Interviewer: The surface this antibody Fv covers is a helical face of plasmid stabilization system protein ParE from Algoriphagus, with charged side chains scattered among hydrophobic ones.

The target is: MRIHFTEEAWNSLDKTTDFYLFELDIPAFIVDKIIRELLKKVQLLVENPYLGQKEPFLSHLGKNHRRIFYMNIKIIYRIEEDELYITDFFDSRQNPSKMKS

The starting binder is: VH: DVQLQESGPSLVKPSQTLSLTCSVTGDPVNRVQWSWIRKFPGNRLEYMGYVGYRGSTYYNPSLKSRISITRDTSKNQYYLDLNSVTTEDTATYYCANGYGAYWGQGTLVTVSA VL: DIVLTQSPATLSVTPGNSVSLSCRASQSVDDDLHWYQQKSHESPRLLIKFGAIRMSGIPSRFSGSGSGTDFTLSINSVETEDFGMYFCQQEDNPPFTFGGGTKLEIK

Predicted structure:
């Protein structure tokens, strides 16, 4: 199963890392470790793609988006034609008004 | 479809700076970690360092003030500079992504007078 | 620095038999331990990530187990293409380190 990251997922990860670096003052080395742990979680999905729960806020899209968590970060994904698409990384402690859709 | 390719000199004189380029296709260098690893004669591997997400760097303390890893996102390349080399820096140098799934073919660099 | 000790240094095996390669860490690395194969004149090839996750395209005869300090790479029914060097690597805490390797050779 191949893994694809959308541009929206990368953009959302940028916002999350900005939140960690500048609002929470987390050292850059620790943020790098958090990113490695997120990518580890994504790799574990390859072994069990249906591990995450369905994401009800995206159900209107009809693409069966699912979610897993690492710490306070949602990893949003979908499975299409036996391929894994990572669509979002969002820390729930971040002000929702700072989200871009 | 990620591919990595090392380029640079195969021979460097002691006290000079060793400079290598890793050219990446199929994935942007401003994502995840991008690493340099070297293999000495005798099959010993050493993790040299990385350039990480958003441009953070980490260097092996054994290389501390001699190493610099940088990137150019417009060329999709990242670089190794190792200053003040000695014959003990003779090794095969690899670039690799932080996921570890993709490695370049390696380039042998010999340091000798 | 986290020292990874691989044993044995050399492992001689007849094709068709099964083997286990050991990697022991000087302190816990959780499951941030990876296994590489390197044949002569080739780049390292990632076999197992995070202690037990087999990478795409790696034959099912390869498996990884363990966590913390003790890790094992198992090869069921070794094939002639499996001979070469095997390295473990930790990514739990910088500096990231490699083991000294195990040479798998024909008996």
């Amino acid at each position: 199963m191949r893994i694809h990251f959308t541009e929206e997922a990368w953009n959302s990860l940028d916002k999350t890392t900005d939140f960690y670096l500048f609002e929470l003052d987390i050292p850059a080395f620790i943020v790098d470790k958090i990113i490695r742990e997120l990518l580890k979680k994504v790799q574990l999905l390859v072994e069990n793609p249906y591990l995450g729960q369905k994401e009800p806020f995206l159900s209107h899209l009809g693409k069966n988006h699912r979610r897993i968590f690492y710490m306070n970060i949602k990893i949003i994904y979908r499975i299409e034609e036996d391929e894994l698409y990572i669509t979002d990384f969002f820390d729930s402690r971040q002000n929702p008004s700072k989200m871009k859709s | 479809d990620v591919q990595l390719q090392e380029s640079g000199p195969s021979l460097v004189k002691p006290s000079q700076t060793l400079s290598l380029t890793c050219s990446v296709t199929g994935d942007p260098v401003n994502r995840v970690q991008w690493s340099w690893i070297r293999k000495f004669p005798g099959n010993r591997l050493e993790y040299m360092g990385y350039v990480g997400y958003r441009g953070s760097t980490y260097y092996n303390p054994s290389l501390k003030s001699r190493i610099s890893i940088t990137r150019d996102t417009s060329k999709n390349q990242y670089y190794l500079d190792l200053n003040s080399v000695t014959t003990e820096d003779t090794a095969t140098y690899y670039c690799a992504n932080g996921y570890g799934a993709y490695w370049g073919q390696g380039t042998l660099v010999t340091v000798s007078a | 620095d986290i020292v990874l000790t691989q044993s044995p240094a050399t492992l001689s095996v007849t094709p068709g038999n099964s083997v286990s390669l050991s990697c022991r860490a000087s302190q816990s690395v959780d499951d941030d331990l990876h296994w590489y194969q390197q044949k002569s004149h080739e780049s390292p090839r990632l076999l197992i990530k995070f202690g037990a996750i087999r990478m795409s395209g790696i034959p099912s005869r390869f498996s990884g187990s363990g966590s913390g300090t003790d890790f094992t790479l198992s090869i069921n029914s070794v094939e002639t293409e499996d001979f070469g060097m095997y390295f473990c690597q930790q990514e739990d805490n910088p500096p990231f380190t490699f083991g000294g390797g195990t040479k798998l050779e024909i008996k």

How should I read the comparisons?

Designer: All structures and binding outcomes here are computed, not measured. Binder residues carry HC or LC, for heavy or light chain, and unprefixed residues belong to ParE. Numbering is sequential along each chain. Each variant is built on and compared with the reference, the best design so far.

Interviewer: Is binding enhanced by changing HC Ser56 to Asn and HC Tyr99 to Asn?

Designer: No, predicted binding is greatly diminished. In the reference, HC Ser56 in CDR-H2 hydrogen-bonds to Asp32, and HC Tyr99 in CDR-H3 rests against Leu39. The variant cannot be placed reliably on ParE, so its contacts are unknown and neither change can be singled out.

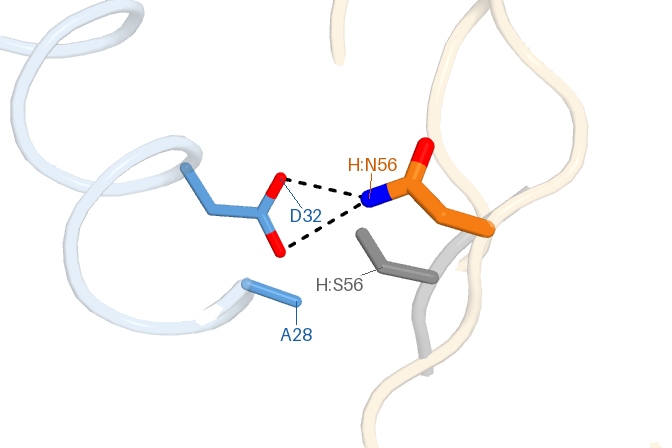
HC Ser56 to Asn is shown near Ala28 and Asp32, with the old side chain gray, the new one orange and target residues blue. Throughout, dashed lines are the polar contacts of just the one model drawn; the discussion ignores those that don't recur across predictions.

Interviewer: Does HC Arg31 to Lys with HC Arg54 to Asn give ParE a stronger partner?

Designer: No, a much weaker one is predicted. HC Arg31 in CDR-H1 forms a salt bridge with Glu7 and leans on Trp10. HC Arg54 in CDR-H2 pairs with Asp18 and hydrogen-bonds to Thr17 and the Asp14 backbone. Both replacements are shorter and asparagine is uncharged, but no dependable complex emerges to show the consequences.

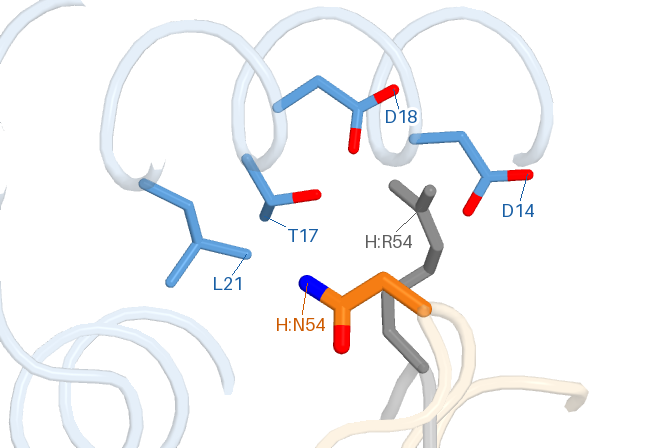
HC Arg54 to Asn is shown with the target's Asp14, Thr17, Asp18 and Leu21.

Interviewer: How does HC Arg54 to Gly alone affect the bound state?

Designer: The modelled bound state is strongly destabilised, and the binder's placement is uncertain. Glycine removes the side chain that reaches Asp14, Thr17 and Asp18, which suggests that this acidic patch favors a long, positive hydrogen-bond donor.

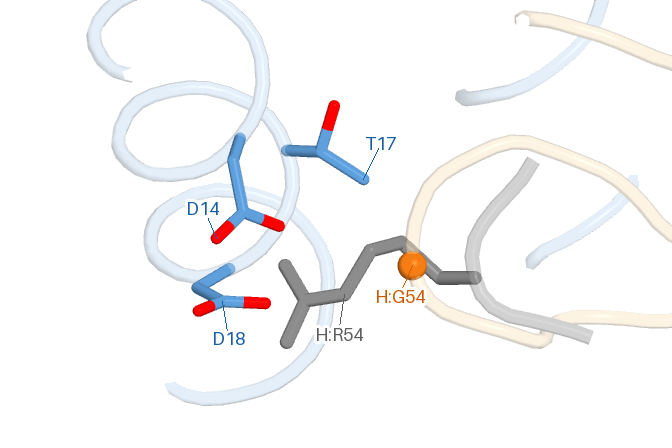
HC Arg54 to Gly is shown with the target's Asp14, Thr17 and Asp18.

Interviewer: What would you expect HC Tyr50 to Arg and HC Tyr53 to Leu, both in CDR-H2, to do to binding?

Designer: I would expect them to weaken it greatly. HC Tyr50 hydrogen-bonds to Asp32, while HC Tyr53 bonds to Asp14 and lies across Trp10, Leu13, Thr17 and Ile35. Losing both rings and their hydroxyls may be responsible, but there is no trustworthy bound structure to inspect.

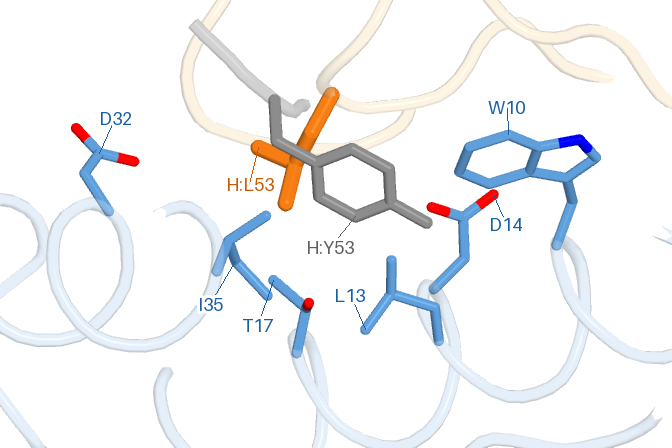
HC Tyr53 to Leu is shown with the target's Trp10, Leu13, Asp14, Thr17 and Ile35.

Interviewer: Does a variant with HC Tyr53 to Gln and LC Asp31 to Thr bind more poorly?

Designer: No, it is predicted to bind more strongly, and it becomes the reference. HC Gln53 keeps a hydrogen bond to Asp14, which a leucine side chain cannot offer, and still touches Ile35. In CDR-L1, LC Thr31 replaces a salt bridge to Lys40 with a hydrogen bond. HC Arg54 settles against Thr17 and Asp18, though two hydrogen bonds elsewhere disappear. These contacts do not clearly explain the gain.

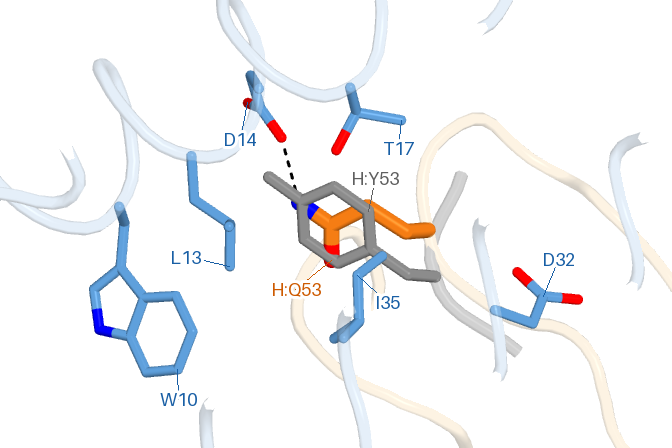
HC Tyr53 to Gln is shown with the target's Trp10, Leu13, Asp14, Thr17 and Ile35.

Interviewer: Would HC Ser56 to Ile and HC Tyr99 to Trp be worth keeping?

Designer: Yes, predicted binding improves, and both are carried forward. HC Ile56 trades the hydrogen bond to Asp32 for packing against Leu21, Ala28, Val31 and Asp32. HC Trp99 retains Leu39 and also reaches Phe5 and Gln43. Burying more hydrophobic surface plausibly helps, though either change could be responsible.

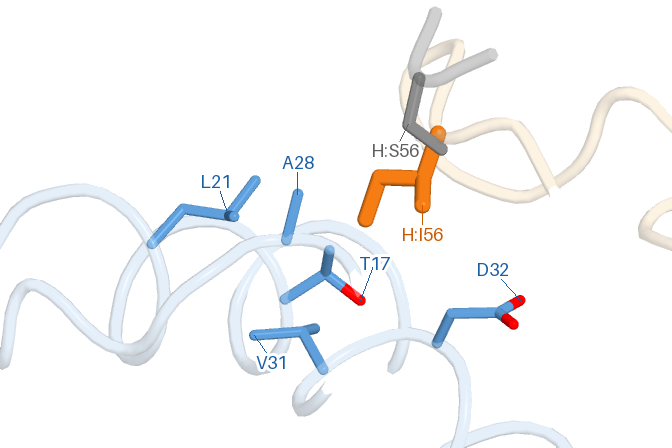
HC Ser56 to Ile is shown with the target's Leu21, Ala28, Val31 and Asp32.

Interviewer: Does HC Arg54 to Ser with LC Phe96 to Tyr make a stronger partner?

Designer: No, the prediction is a far weaker one. HC Ser54 touches Thr17 but offers Asp18 only a hydrogen bond in place of the salt bridge. LC Tyr96 in CDR-L3 stays against Arg36 and adds a hydrogen bond to it. Given the glycine result, losing the arginine is the likelier cause.

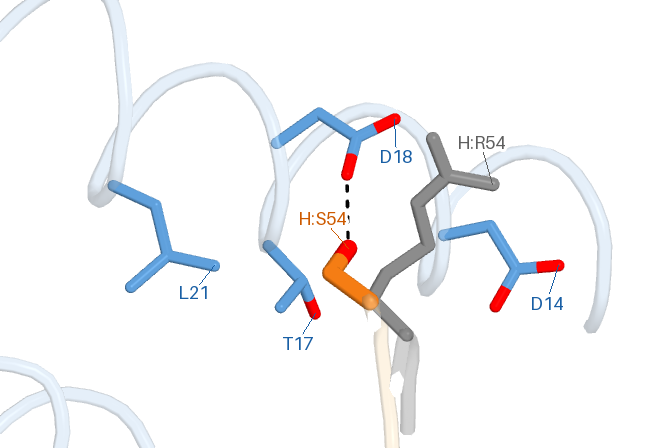
HC Arg54 to Ser is shown with the target's Asp14, Thr17, Asp18 and Leu21.

Interviewer: How would you characterise the impact of LC Phe50 to Gln with LC Pro94 to Tyr?

Designer: The computed bound state is destabilised. LC Phe50 in CDR-L2 covers Lys40, Gln43 and Leu44, which glutamine only grazes. LC Tyr94 in CDR-L3 does more than the proline, meeting Phe29 and hydrogen-bonding to Asp32 and Arg36, but that apparently does not compensate.

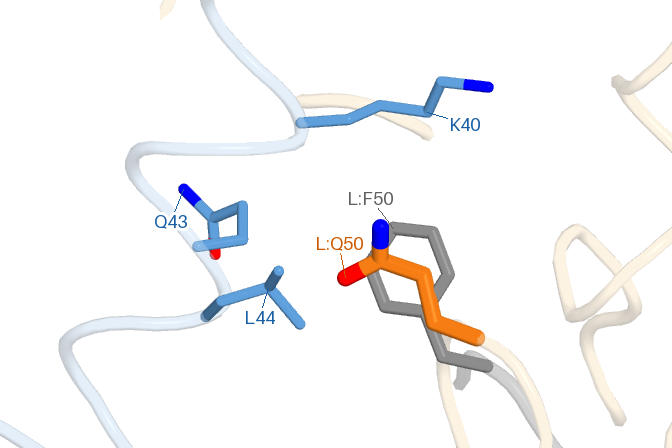
LC Phe50 to Gln is shown with the target's Lys40, Gln43 and Leu44.

Interviewer: What should HC Gly98 to Gln and LC Asp32 to Asn do to binding, if anything?

Designer: They are expected to strengthen it, and both join the reference. LC Asp32 in CDR-L1 forms a salt bridge with Lys40 but sits near the negative Glu37. Asparagine hydrogen-bonds to Lys40 and presumably relieves that repulsion. HC Gln98 in CDR-H3 just brushes Leu39, where glycine has no lasting contact, but its contribution cannot be excluded.

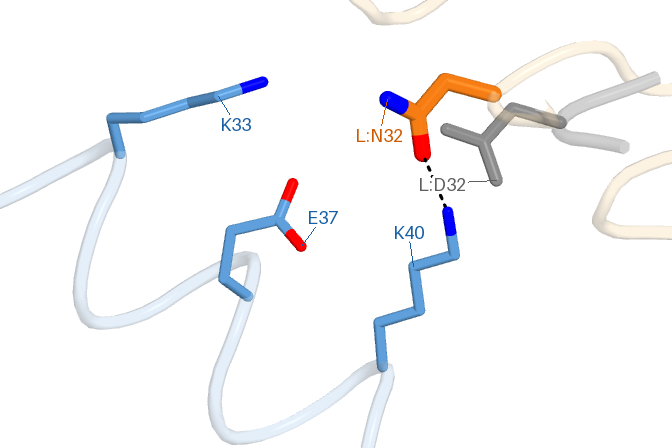
LC Asp32 to Asn is shown with the target's Lys33, Glu37 and Lys40.

Interviewer: And what do you expect from HC Tyr50 to Phe with HC Trp99 to Tyr?

Designer: Probably nothing: predicted binding is about the same, so the reference stands. HC Phe50 loses hydrogen bonds to Asp32 and Arg36 but still lies against Asp32. HC Tyr99 keeps Gln43 and lets go of Leu39. Unless the changes offset each other, the HC Tyr50 hydroxyl seems dispensable.

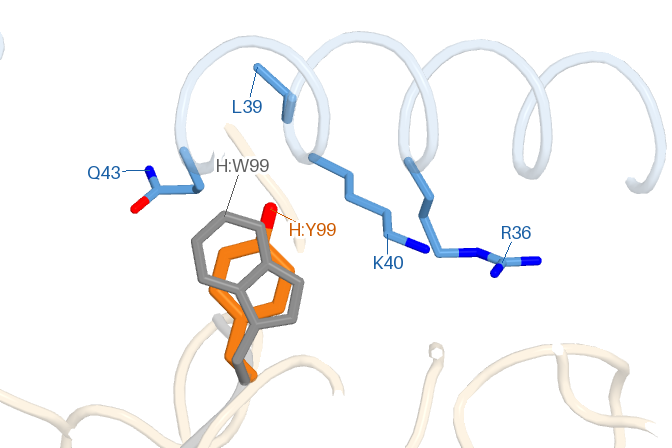
HC Trp99 to Tyr is shown with the target's Arg36, Leu39, Lys40 and Gln43.

Interviewer: Does the LC Asp92 to Glu variant bind more poorly than the reference?

Designer: No, computed binding is comparable, and aspartate stays. Either acid at this CDR-L3 position holds Lys33 through a salt bridge and a backbone hydrogen bond. The longer glutamate also approaches Glu37, with no evident net cost.

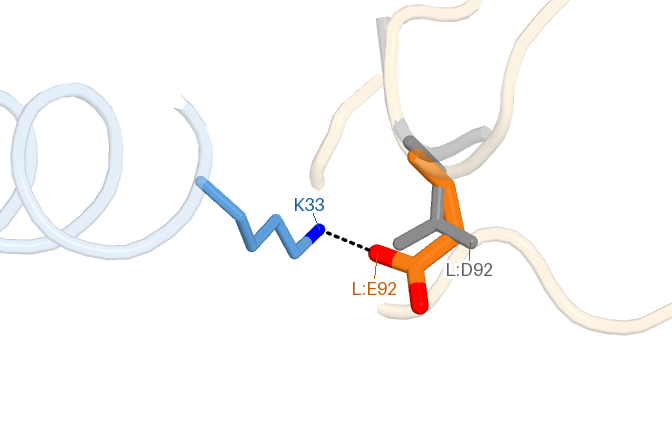
LC Asp92 to Glu is shown with the target's Lys33.

Interviewer: If LC Phe50 to Asn were adopted, would it be worth keeping?

Designer: No, predicted binding declines sharply. The ring spans Lys40 and Gln43, whereas asparagine reaches only Lys40, and the framework residue LC Lys49 loses its hydrogen bond to Gln43. A flat, nonpolar face probably suits the hydrocarbon stems of these polar target side chains.

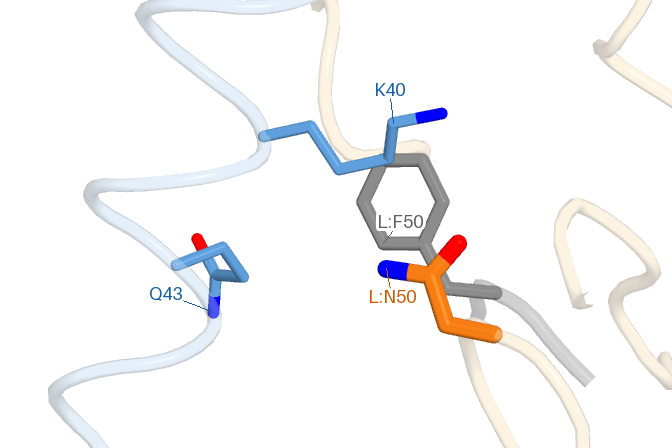
LC Phe50 to Asn is shown with the target's Lys40 and Gln43.

Interviewer: Is binding enhanced by HC Gln53 to Val with LC Phe50 to Val?

Designer: No, modelled binding is greatly diminished. HC Val53 keeps Ile35 but loses Leu13 and the Asp14 hydrogen bond, and nearby HC Ile56 leaves Leu21 and Val31. LC Val50 retains Lys40 but not Gln43. Valine may simply be too short at either site.

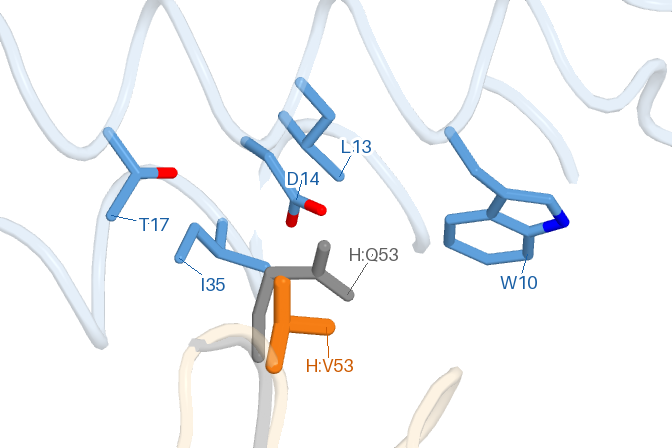
HC Gln53 to Val is shown with the target's Trp10, Leu13, Asp14, Thr17 and Ile35.

Interviewer: Does HC Tyr50 to Leu with LC Phe50 to Trp give ParE a stronger partner?

Designer: No, a much weaker one is expected. HC Leu50 hardly meets Asp32 and lacks the hydrogen bonds to it and Arg36, while HC Gln53 and HC Ile56 both lose packing. LC Trp50 preserves the Lys40 and Gln43 contacts. That points toward the leucine, without showing that tryptophan is harmless.

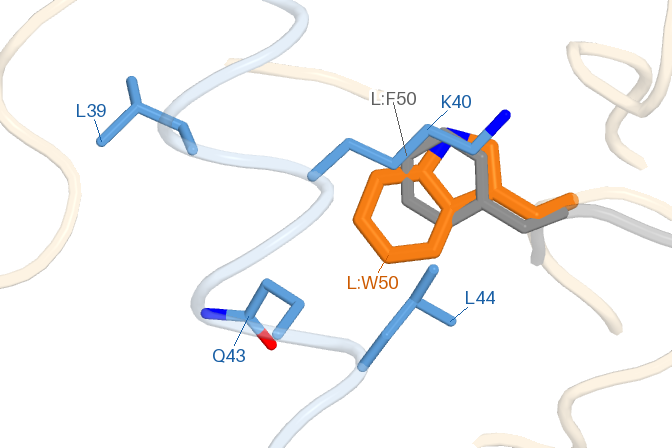
LC Phe50 to Trp is shown with the target's Leu39, Lys40, Gln43 and Leu44.

Interviewer: What is the impact of HC Tyr50 to Arg with LC Phe96 to Val on the bound state?

Designer: It is predicted to be destabilised. HC Arg50 gains a salt bridge with Asp32 but puts positive charge beside Arg36, and LC Val96 gives up the ring's contact with Arg36. Repulsion, lost packing or both may outweigh the gains, which include a salt bridge from LC Glu91 to Arg36.

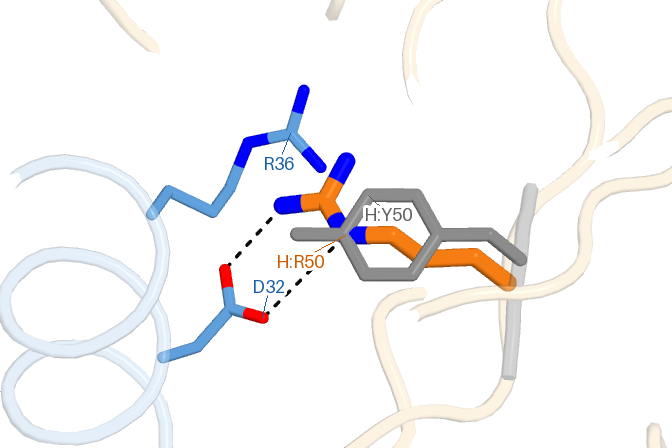
HC Tyr50 to Arg is shown with the target's Asp32 and Arg36.

Interviewer: What would you expect HC Ile56 to Glu to do to binding?

Designer: Weaken it, according to the prediction. Isoleucine nestles against Leu21, Val31 and Asp32, while glutamate finds no consistent partner. A largely hydrophobic patch edged by an acid is probably a poor home for a negative charge.

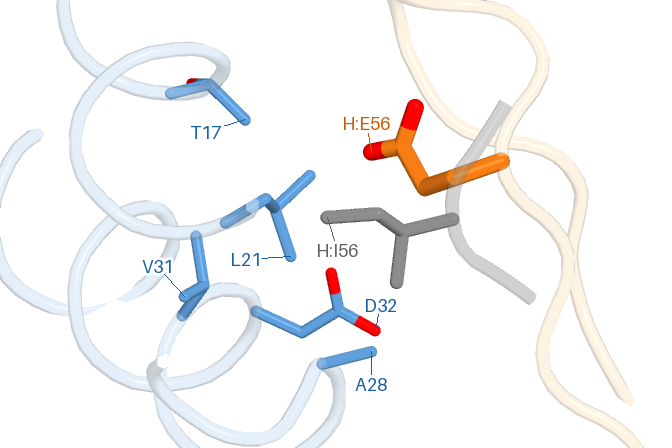
HC Ile56 to Glu is shown with the target's Leu21, Ala28, Val31 and Asp32.

Interviewer: Does the HC Tyr58 to Ile variant bind more poorly?

Designer: No, it is computed to bind more strongly, and it becomes the reference. This CDR-H2 tyrosine makes no persistent contact, whereas isoleucine fits against Phe29 and Asp32. HC Ile56 loses touch with Asp32, but the new packing seems to outweigh that.

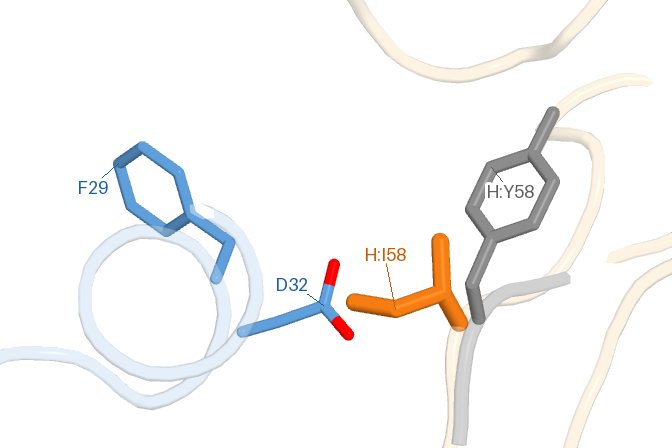
HC Tyr58 to Ile is shown with the target's Phe29 and Asp32.

Interviewer: Would HC Arg31 to Lys with HC Tyr50 to Arg be worth keeping?

Designer: No, predicted binding declines. HC Lys31 loses the Glu7 salt bridge and only skims Trp10, so keeping the charge does not preserve arginine's contacts. HC Arg50 again swaps tyrosine's hydrogen bonds for a salt bridge with Asp32, close to the positive Arg36. Either change could account for the decline.

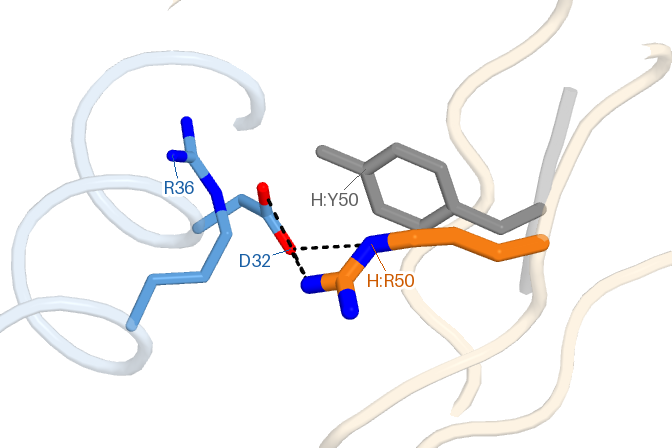
HC Tyr50 to Arg is shown beside the target's Asp32 and Arg36.

Interviewer: Which design comes out best overall?

Designer: The one combining HC Tyr53 to Gln, HC Ser56 to Ile, HC Tyr58 to Ile, HC Gly98 to Gln, HC Tyr99 to Trp, LC Asp31 to Thr and LC Asp32 to Asn. It is predicted to bind far better than the start, with a confidently modelled interface.

Its sequence is: VH: DVQLQESGPSLVKPSQTLSLTCSVTGDPVNRVQWSWIRKFPGNRLEYMGYVGQRGITIYNPSLKSRISITRDTSKNQYYLDLNSVTTEDTATYYCANQWGAYWGQGTLVTVSA VL: DIVLTQSPATLSVTPGNSVSLSCRASQSVDTNLHWYQQKSHESPRLLIKFGAIRMSGIPSRFSGSGSGTDFTLSINSVETEDFGMYFCQQEDNPPFTFGGGTKLEIK

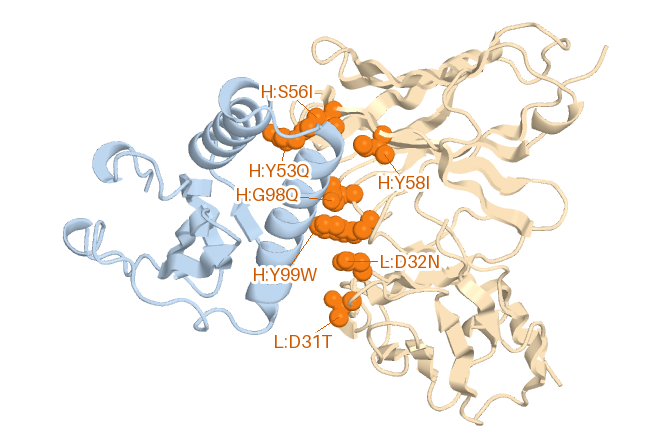
The final complex is shown with ParE pale blue, the binder pale orange and side chains that differ from the start as orange spheres.

Interviewer: So what does this target want from a binder?

Designer: The predictions favor an interface carried largely by CDR-H2, with light-chain support. Single changes give the clearest evidence: positive HC Arg54 against Asp14 and Asp18, hydrophobic HC Ile56 on Leu21, Ala28 and Val31, branched HC Ile58 by Phe29, and aromatic LC Phe50 across Lys40 and Gln43. Either acid at LC position 92 serves Lys33.

More tentatively, paired changes favor aromatic rings at HC positions 50 and 99, LC Phe96 against Arg36, HC Arg31 by Glu7 and Trp10, HC Gln53 bonding to Asp14, and neutral polar partners for Lys40 at LC positions 31 and 32.

The predictions argue against shortening HC Arg54, replacing LC Phe50 with a smaller side chain, putting an acid at HC position 56, or placing arginine at HC position 50. Opposite charges lie close together on this surface, so a salt bridge has to be weighed against the like charge next to it.